User: The target is a DUF4258 domain-containing protein from Candidatus Giovannonibacteria, and the binder is an 83-residue minibinder. How does the starting design sit?
Target: MDYELTRHAKERMTERRISEKLLESAILHPNKLLYDEKDKIMFKKLYAGDKRLLIVVAERAKNNLKIITIIDTSKPEEYL
Starting binder: QRRRRRRRRRRAAILVLQIFLQYRRARRRGRGGITEVLRPYRPQLRRFSPRILIDLLETYARAVGDEEMRRFAREMKAALRAQ

Co-folded model of the target and the binder:
Amino acid sequence: MDYELTRHAKERMTERRISEKLLESAILHPNKLLYDEKDKIMFKKLYAGDKRLLIVVAERAKNNLKIITIIDTSKPEEYL
Amino acid sequence: QRRRRRRRRRRAAILVLQIFLQYRRARRRGRGGITEVLRPYRPQLRRFSPRILIDLLETYARAVGDEEMRRFAREMKAALRAQ
């Protein structure tokens, strides 16, 4: 099984010009990972010379990850 | 071949993440060790290189801040190199 993006997540990636390669990097090589009791997961990945932070919001499904949205910020210290 | 290799690593990551989060939940509740959590996943785990699985475990342990599991992963990685 693999991960899948919601329509909203795809639209956010296009809007913020986030490549699928960068999304995959955040999932495979996160700098920080947070999760809660409801299977909500946040993958946090520094990029662009550590000047920007991508936050990938996902839910763990049975055999899959569902990518709900992404957040892209130029203030990584505030959100790591 | 390269695209297939990336897809395989992605599938391994989802499996490792699932197991790791289940293990941390079990540990918080004072239950069982890693062996019991791994048991239902053994058929799936055999499909992947141990090196790939251990690298991913170390990555997620580091990202979460689980120093005990991070050290365990590094010890397992060292044991693989000695073989």

Expert: Every structure and every binding effect here is computed, read from how a structure prediction model rates the interface; nothing is measured. The binder lays helix 1 along the target. Its Arg6 and Arg10 form salt bridges with target Glu24, and Arg10 also pairs with Asp2. Ile14 and Leu17 cover target Tyr3, Phe43 and Leu65, Leu21 covers Tyr35 and Ile41, and Arg25 pairs with Asp39. On helix 3, the Tyr60 side chain hydrogen-bonds to the backbone of target Ile27 and packs against Pro30 and Leu33, while Ala63 pairs backbone to backbone with Leu33. This design is the first template.

User: The first candidate carries R24Q and R28L on helix 1, with Y60L and V64T on helix 3. How does it do?

Expert: Predicted binding is far weaker, and the template stays. The model settles on no reliable pose, so new contacts can't be read. In the template, Arg24 hydrogen-bonds to target Tyr35, Val64 packs on Leu33 and Tyr35, and Tyr60 holds Ile27. Leucine cannot make a side-chain hydrogen bond, which may be part of the loss.

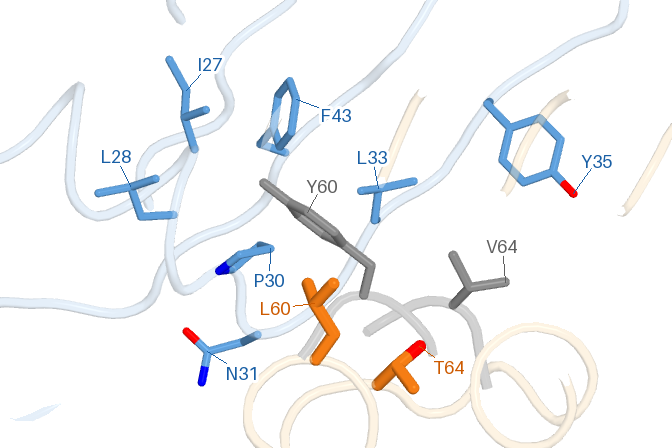
Y60L and V64T laid onto the earlier pose, with old side chains gray, new ones orange and target residues blue, including Ile27, Pro30, Leu33 and Tyr35. Throughout, dashed lines are the polar contacts of just the one model drawn; the text goes by what most predictions agree on, which may be fewer bonds.

User: What about R7S, R10K, I14R and R25T, all on helix 1?

Expert: This candidate scores far below the template, which is kept. Lys10 still pairs with target Glu24 but loses Asp2 and Tyr3. Arg14 gains salt bridges with Asp2 and Glu24, yet gives up Ile14's packing on Tyr3 and Leu65. Thr25 swaps the Asp39 salt bridge for a hydrogen bond to Arg60, and Ser7 adds nothing. The extra charge probably doesn't repay the lost nonpolar cover.

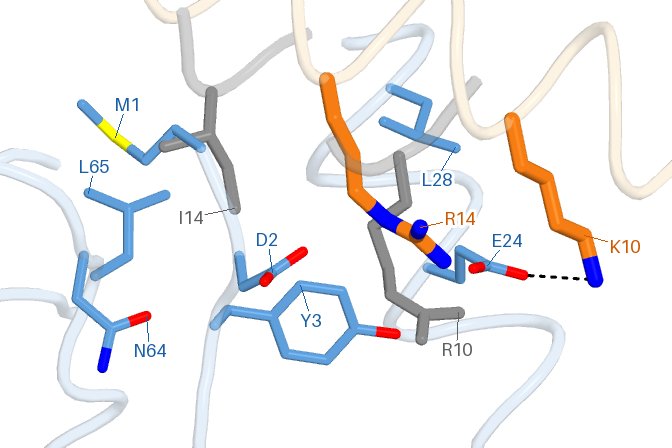
I14R and R10K beside target Met1, Asp2, Tyr3, Glu24 and Leu65.

User: And R7V, R10E and L17F?

Expert: They are computed to be strongly unfavorable together, so the template is unchanged. The binder shifts, and none of the three new side chains keeps a steady contact. Arg10's links to target Asp2 and Glu24 vanish, as does Leu17's packing on Phe43 and Leu65. Arg24 picks up a salt bridge with Asp39, but that is little compensation. A likely factor is R10E, which puts a negative charge where the target is already negative.

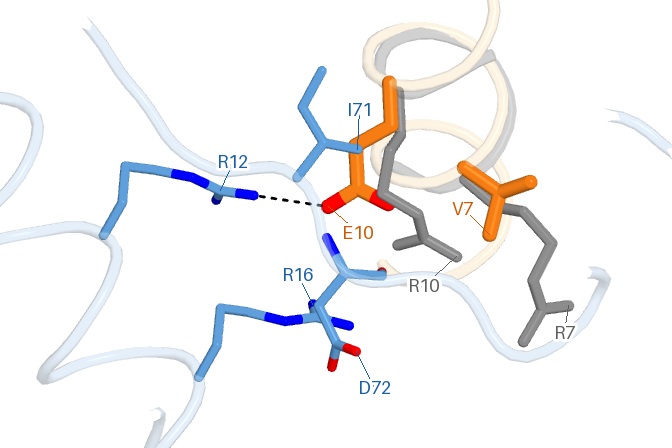
R10E and R7V, with the old binder laid onto the new pose, near target Arg12, Arg16, Ile71 and Asp72.

User: Next come R6K, A13G and R25L on helix 1, plus L56V on helix 3.

Expert: Predicted binding is weaker, and the template stands. Lys6 no longer reaches target Glu24, and Leu25 cannot pair with Asp39. Neither Gly13 nor Val56 makes a steady contact, and Leu21 lets go of Tyr35 and Ile41. Arg11 gains a salt bridge with Asp2, but the losses seem to outweigh it.

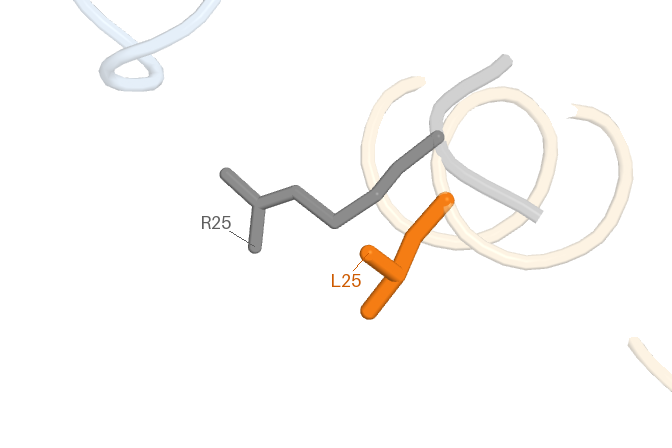
R25L, with the old binder laid onto the new pose and no target residue close enough to be drawn.

User: Does A13V with L17Q and R25L fare any differently from that?

Expert: It scores far below the template, which remains. Gln17 turns to target Tyr35, with a hydrogen bond and packing, and also touches Ile41, but it leaves Phe43 and Leu65. Val13 only grazes Ile27 and Leu28, and Leu25 again loses Asp39. A polar glutamine is probably a poor match for such a greasy patch.

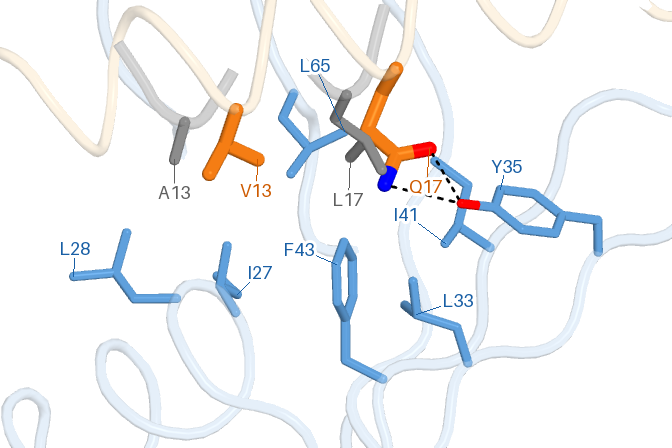
L17Q and A13V near target Leu28, Tyr35, Ile41, Phe43 and Leu65.

User: Consider I14V and R24L on helix 1, with V64R on helix 3.

Expert: Predicted binding is stronger, and this candidate becomes the template, carrying all three mutations. Val14 keeps target Asp2, Tyr3 and Leu65 and adds Met1 and Asn64. Leu24 drops the hydrogen bond to Tyr35 but still packs on it. Arg64 merely grazes Leu33, so it looks like the least useful of the three. Elsewhere, Arg11 gains a salt bridge with Asp2. The smaller valine may let the helix sit closer, though the three changes are not separated.

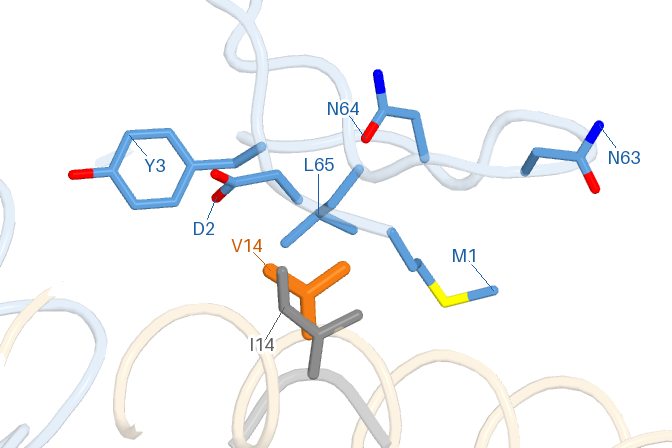
I14V among target Met1, Asp2, Tyr3, Asn64 and Leu65.

User: On that new template, what do R10N and V14M do?

Expert: The pair is computed to be strongly unfavorable, so the template holds. Asn10 still packs on target Asp2 but loses Tyr3 and both salt bridges, as an uncharged side chain must. Met14 keeps Asp2, Tyr3 and Leu65 but drops Met1 and Asn64.

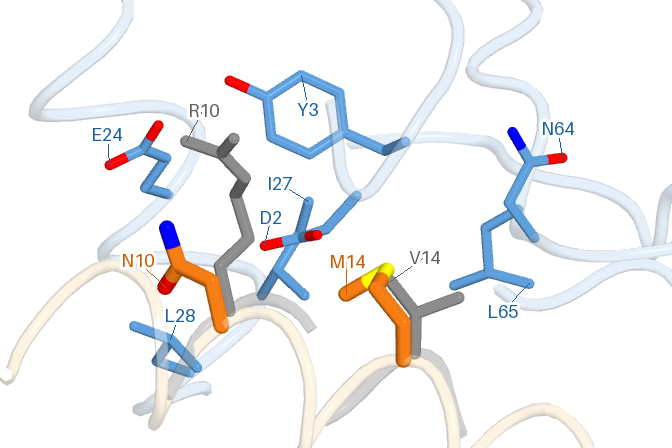
V14M and R10N near target Asp2, Tyr3, Glu24 and Leu65.

User: P40K sits on helix 2 and G65N in a loop. Do they matter?

Expert: The candidate scores above the template and replaces it, with both mutations kept. The contacts don't explain why: neither position touches the target steadily before or after.

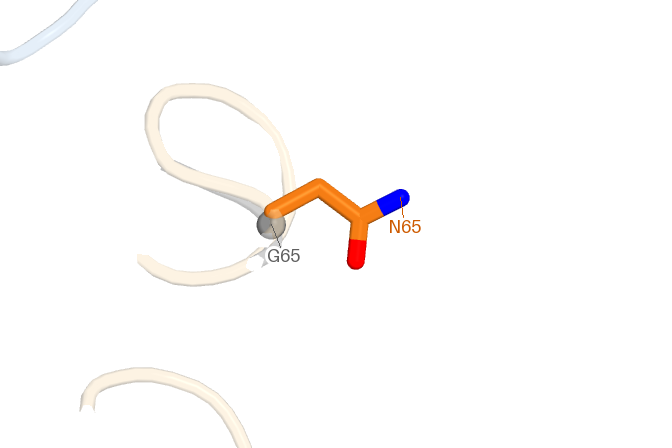
G65N, with no target residue close enough to be drawn.

User: Now R11E, L17F and R25I on helix 1, together with Y60W on helix 3.

Expert: Predicted binding is far weaker, and the template is retained. No dependable pose emerges. The template has Arg11 packed on target Asp2, Leu17 on Ile41 and Phe43, and Tyr60 bonded to Ile27's backbone. Glutamate facing Asp2 would set like charges together, a plausible contributor.

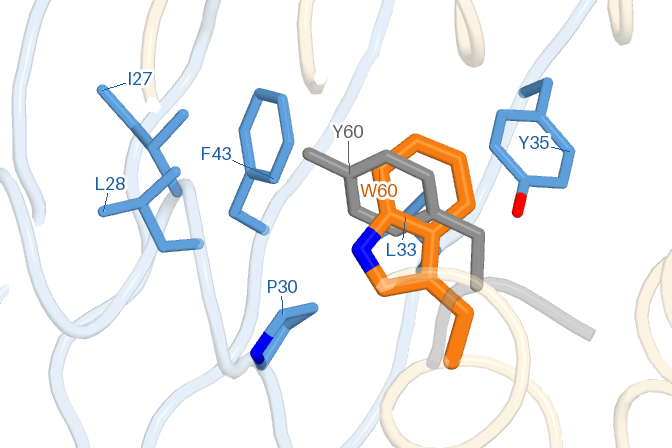
Y60W near target Ile27, Pro30, Leu33 and Phe43.

User: How about R6M, R9H, L15I and L17E, all along helix 1?

Expert: It falls far below the template, which stays in place, and again the model offers no trustworthy pose. At stake are Arg6's salt bridge with target Glu24, Arg9's packing on Leu28, Leu15's on Met1, and Leu17's on Ile41 and Phe43. A charged glutamate is likely unwelcome beside those last two nonpolar residues.

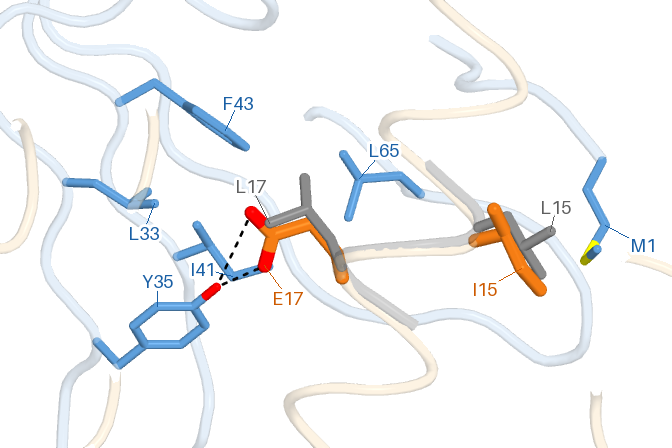
L17E and L15I near target Met1, Ile41, Phe43 and Leu65.

User: Q22D is on helix 1, L56F and R64A on helix 3, and M69V on helix 4. What happens?

Expert: The set is computed to be favorable, and all four mutations pass into the new template. Asp22 forms a salt bridge with target Arg60, which Gln22 only brushed. Phe56 packs on Leu28, Ala64 keeps Leu33 while giving up Tyr35, and Val69 now packs on Tyr35. Val14 loses Asn64 and Leu65. The new charge pair and added nonpolar contact plausibly help, but no single mutation can take the credit.

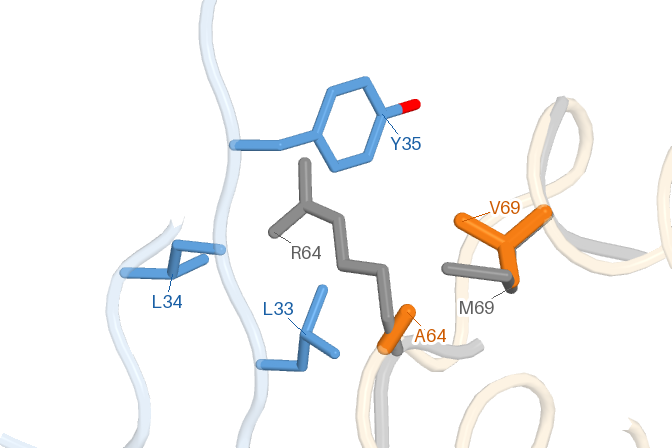
R64A and M69V beside target Leu33, Leu34 and Tyr35.

User: Then R6A and V14P on helix 1?

Expert: Predicted binding is weaker, so the template doesn't change. Ala6 loses the salt bridge with target Glu24, and Pro14 keeps Asp2 but not Met1 or Tyr3. Arg10 also loses its salt bridge with Asp2. Proline tends to disrupt a helix, which may explain some of this.

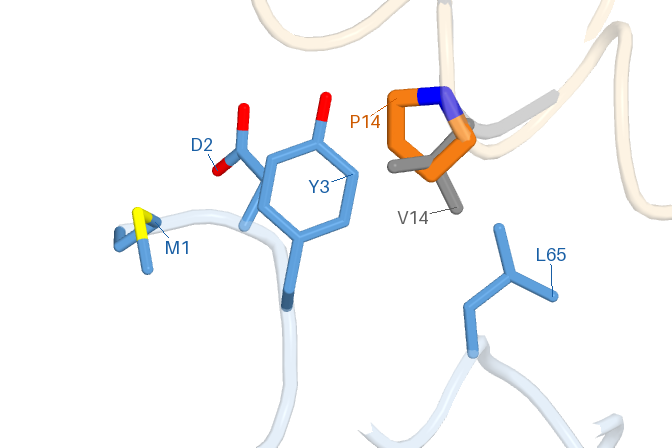
V14P near target Met1, Asp2, Tyr3 and Leu65.

User: R10H, Y60F and A63L touch both helix 1 and helix 3. The outcome?

Expert: This one scores far below the template, which is kept, and its pose is too uncertain to read. Arg10 pairs with target Asp2 and Glu24, Tyr60 bonds to Ile27's backbone, and Ala63 sits against Pro30 and Lys32. Phenylalanine keeps the ring of tyrosine but not its hydroxyl, so that hydrogen bond cannot form.

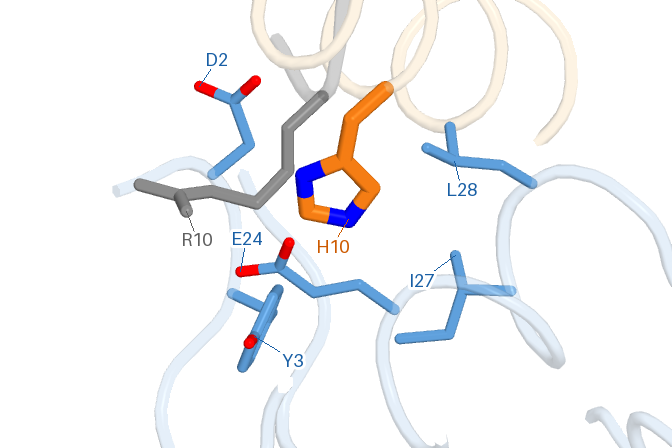
R10H near target Asp2, Tyr3, Glu24 and Leu28.

User: And A13L, L17A, Y60I and A63P?

Expert: Together they are computed to be strongly unfavorable, and the template survives. Once more there is no reliable pose. The original side chains cover target Leu28 (Ala13), Ile41 and Phe43 (Leu17), and Pro30 (Tyr60 and Ala63). Alanine at 17 is probably too small to fill leucine's place.

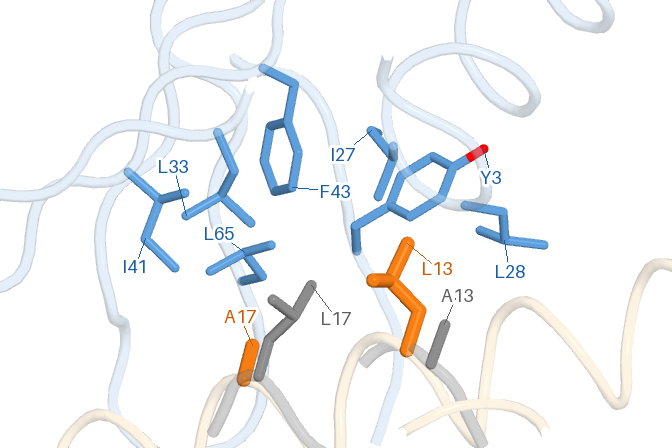
L17A and A13L laid onto the earlier pose, near target Leu28, Ile41, Phe43 and Leu65.

User: What if R11E and D22G are joined by T59Q and Y60H on helix 3?

Expert: Predicted binding drops a long way, and the template stays put. The model can't place the candidate with confidence. Arg11 and Asp22 each make a salt bridge in the template, to target Asp2 and Arg60. Glu11 would face Asp2 with the same charge and Gly22 has none to offer, so both pairings are likely lost.

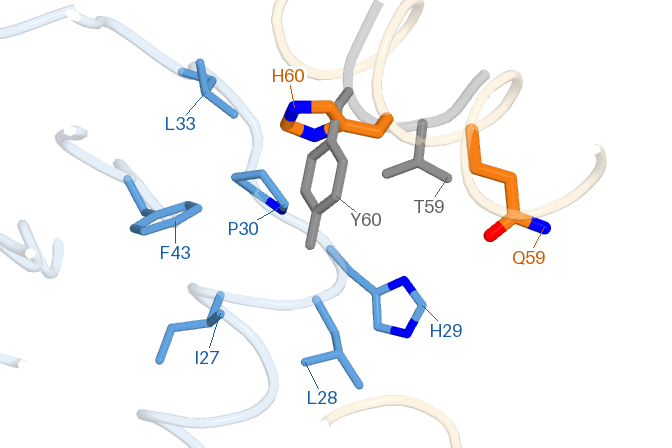
Y60H and T59Q laid onto the earlier pose, near target Ile27, Leu28, Pro30 and Leu33.

User: R10H comes back here, now with only R11M beside it.

Expert: The candidate scores below the template, which is not replaced. His10 hydrogen-bonds to target Glu24 and packs on it and Leu28, but Asp2 and Tyr3 are lost. Met11 makes no steady contact. With both arginines gone, Asp2 probably lacks a positive partner.

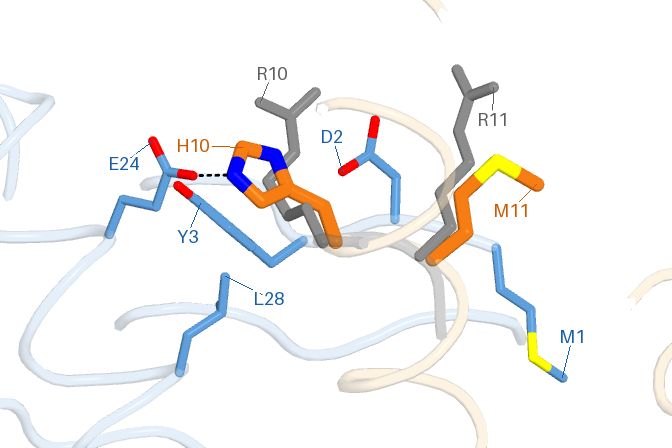
R10H and R11M near target Met1, Asp2, Tyr3, Glu24 and Leu28.

User: Try L21H on helix 1, with F56L and A63W on helix 3.

Expert: It is far weaker by prediction, leaving the template as it was, and no pose can be trusted. In the template, Leu21 packs on target Asp39, Ile41 and Arg60, and Phe56 on Leu28. Tryptophan is much bulkier than Ala63, which sits close to Pro30 and Lys32, so crowding is a possible cause.

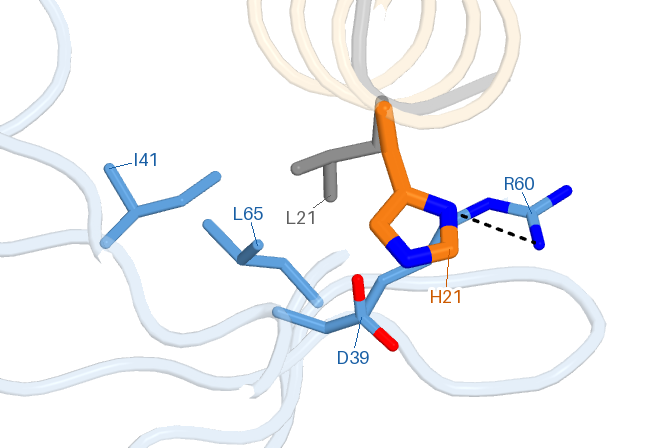
L21H near target Asp39, Ile41, Arg60 and Leu65.

User: Position 21 again: L21W, with R28F, both on helix 1.

Expert: Predicted binding is about the same, so the template remains and neither mutation is carried forward. Trp21 keeps target Asp39, Ile41 and Arg60 and adds Leu65. Phe28, however, loses Arg28's hydrogen bonds to the backbone of Asp36 and Glu37. Gains and losses may roughly cancel.

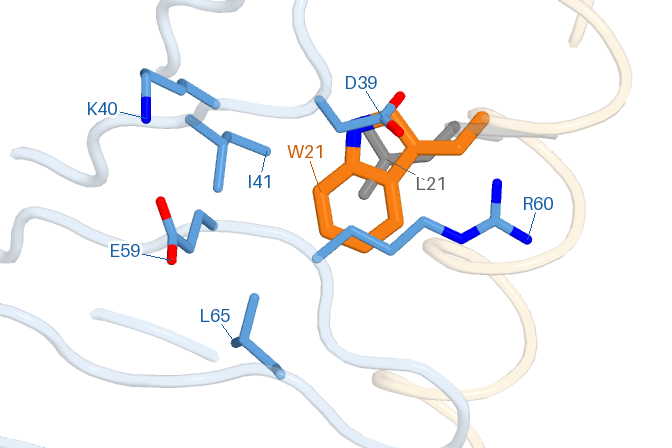
L21W near target Asp39, Ile41, Arg60 and Leu65.

User: R9Y and R25A are on helix 1, Y41W on helix 2, and Y60W on helix 3. How do they score?

Expert: Far below the template, which is unchanged. Trp60 still packs on target Pro30 and Leu33 but loses the hydrogen bond to Ile27's backbone. Ala25 gives up the Asp39 salt bridge, and Trp41 moves from Met1 to Arg60. Tyr9 does pack on Leu28, so the loss more likely lies among the other three.

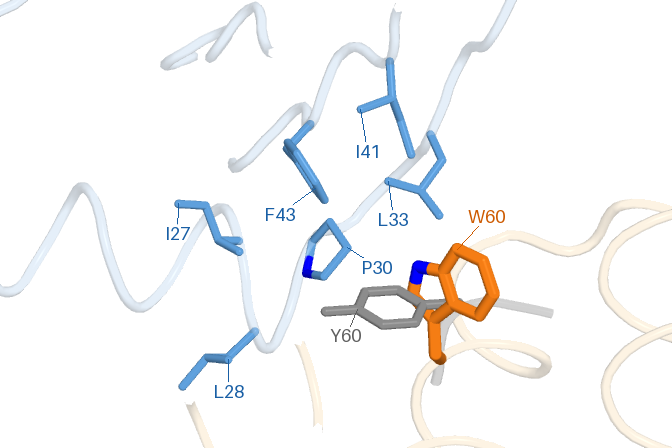
Y60W near target Ile27, Leu28, Pro30 and Leu33.

User: Which design is best overall, then?

Expert: The template that took in Q22D, L56F, R64A and M69V. Relative to the start it carries I14V, Q22D, R24L, P40K, L56F, V64A, G65N and M69V, and its predicted binding is far stronger.
Final binder: QRRRRRRRRRRAAVLVLQIFLDYLRARRRGRGGITEVLRKYRPQLRRFSPRILIDFLETYARAANDEEVRRFAREMKAALRAQ

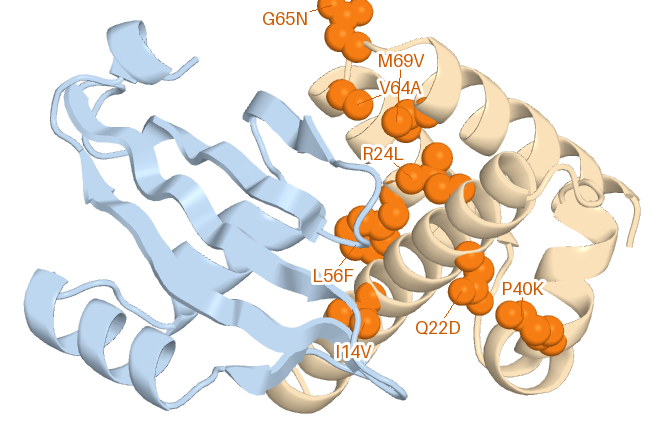
The whole final complex, with the target pale blue, the binder pale orange and the side chains that differ from the start shown as orange spheres.

User: So what does this target want from a binder?

Expert: The predictions favor positive charge at one end of helix 1. Arg6, Arg10 and Arg11 face target Asp2 and Glu24, and every replacement tried there lands in a weaker candidate, even lysine at 6 or 10. Farther along, Arg25 answers Asp39 and Asp22 answers Arg60.

Between these charges, the surface calls for nonpolar side chains. Leu17 on Ile41 and Phe43 has no successful substitute among phenylalanine, glutamine, glutamate and alanine. Position 14 does best with valine; arginine, methionine and proline all appear in weaker candidates. Position 21 seems to accept leucine or tryptophan, while histidine appears only in a failed set. Leu24, Phe56, Ala64 and Val69 add nonpolar contact with Tyr35, Leu28 and Leu33.

On helix 3, Tyr60 looks hard to replace: leucine, tryptophan, phenylalanine, isoleucine and histidine all fall short, and none is known to keep the hydrogen bond to Ile27. Ala63 is best left small, since leucine, proline and tryptophan fail there.

What to avoid, then, is negative charge facing Asp2 and Glu24, polar or charged groups at 17, and bulk at 63. These lessons stay tentative, because the mutations were always tested in company, and the gain with P40K and G65N has no visible contact behind it.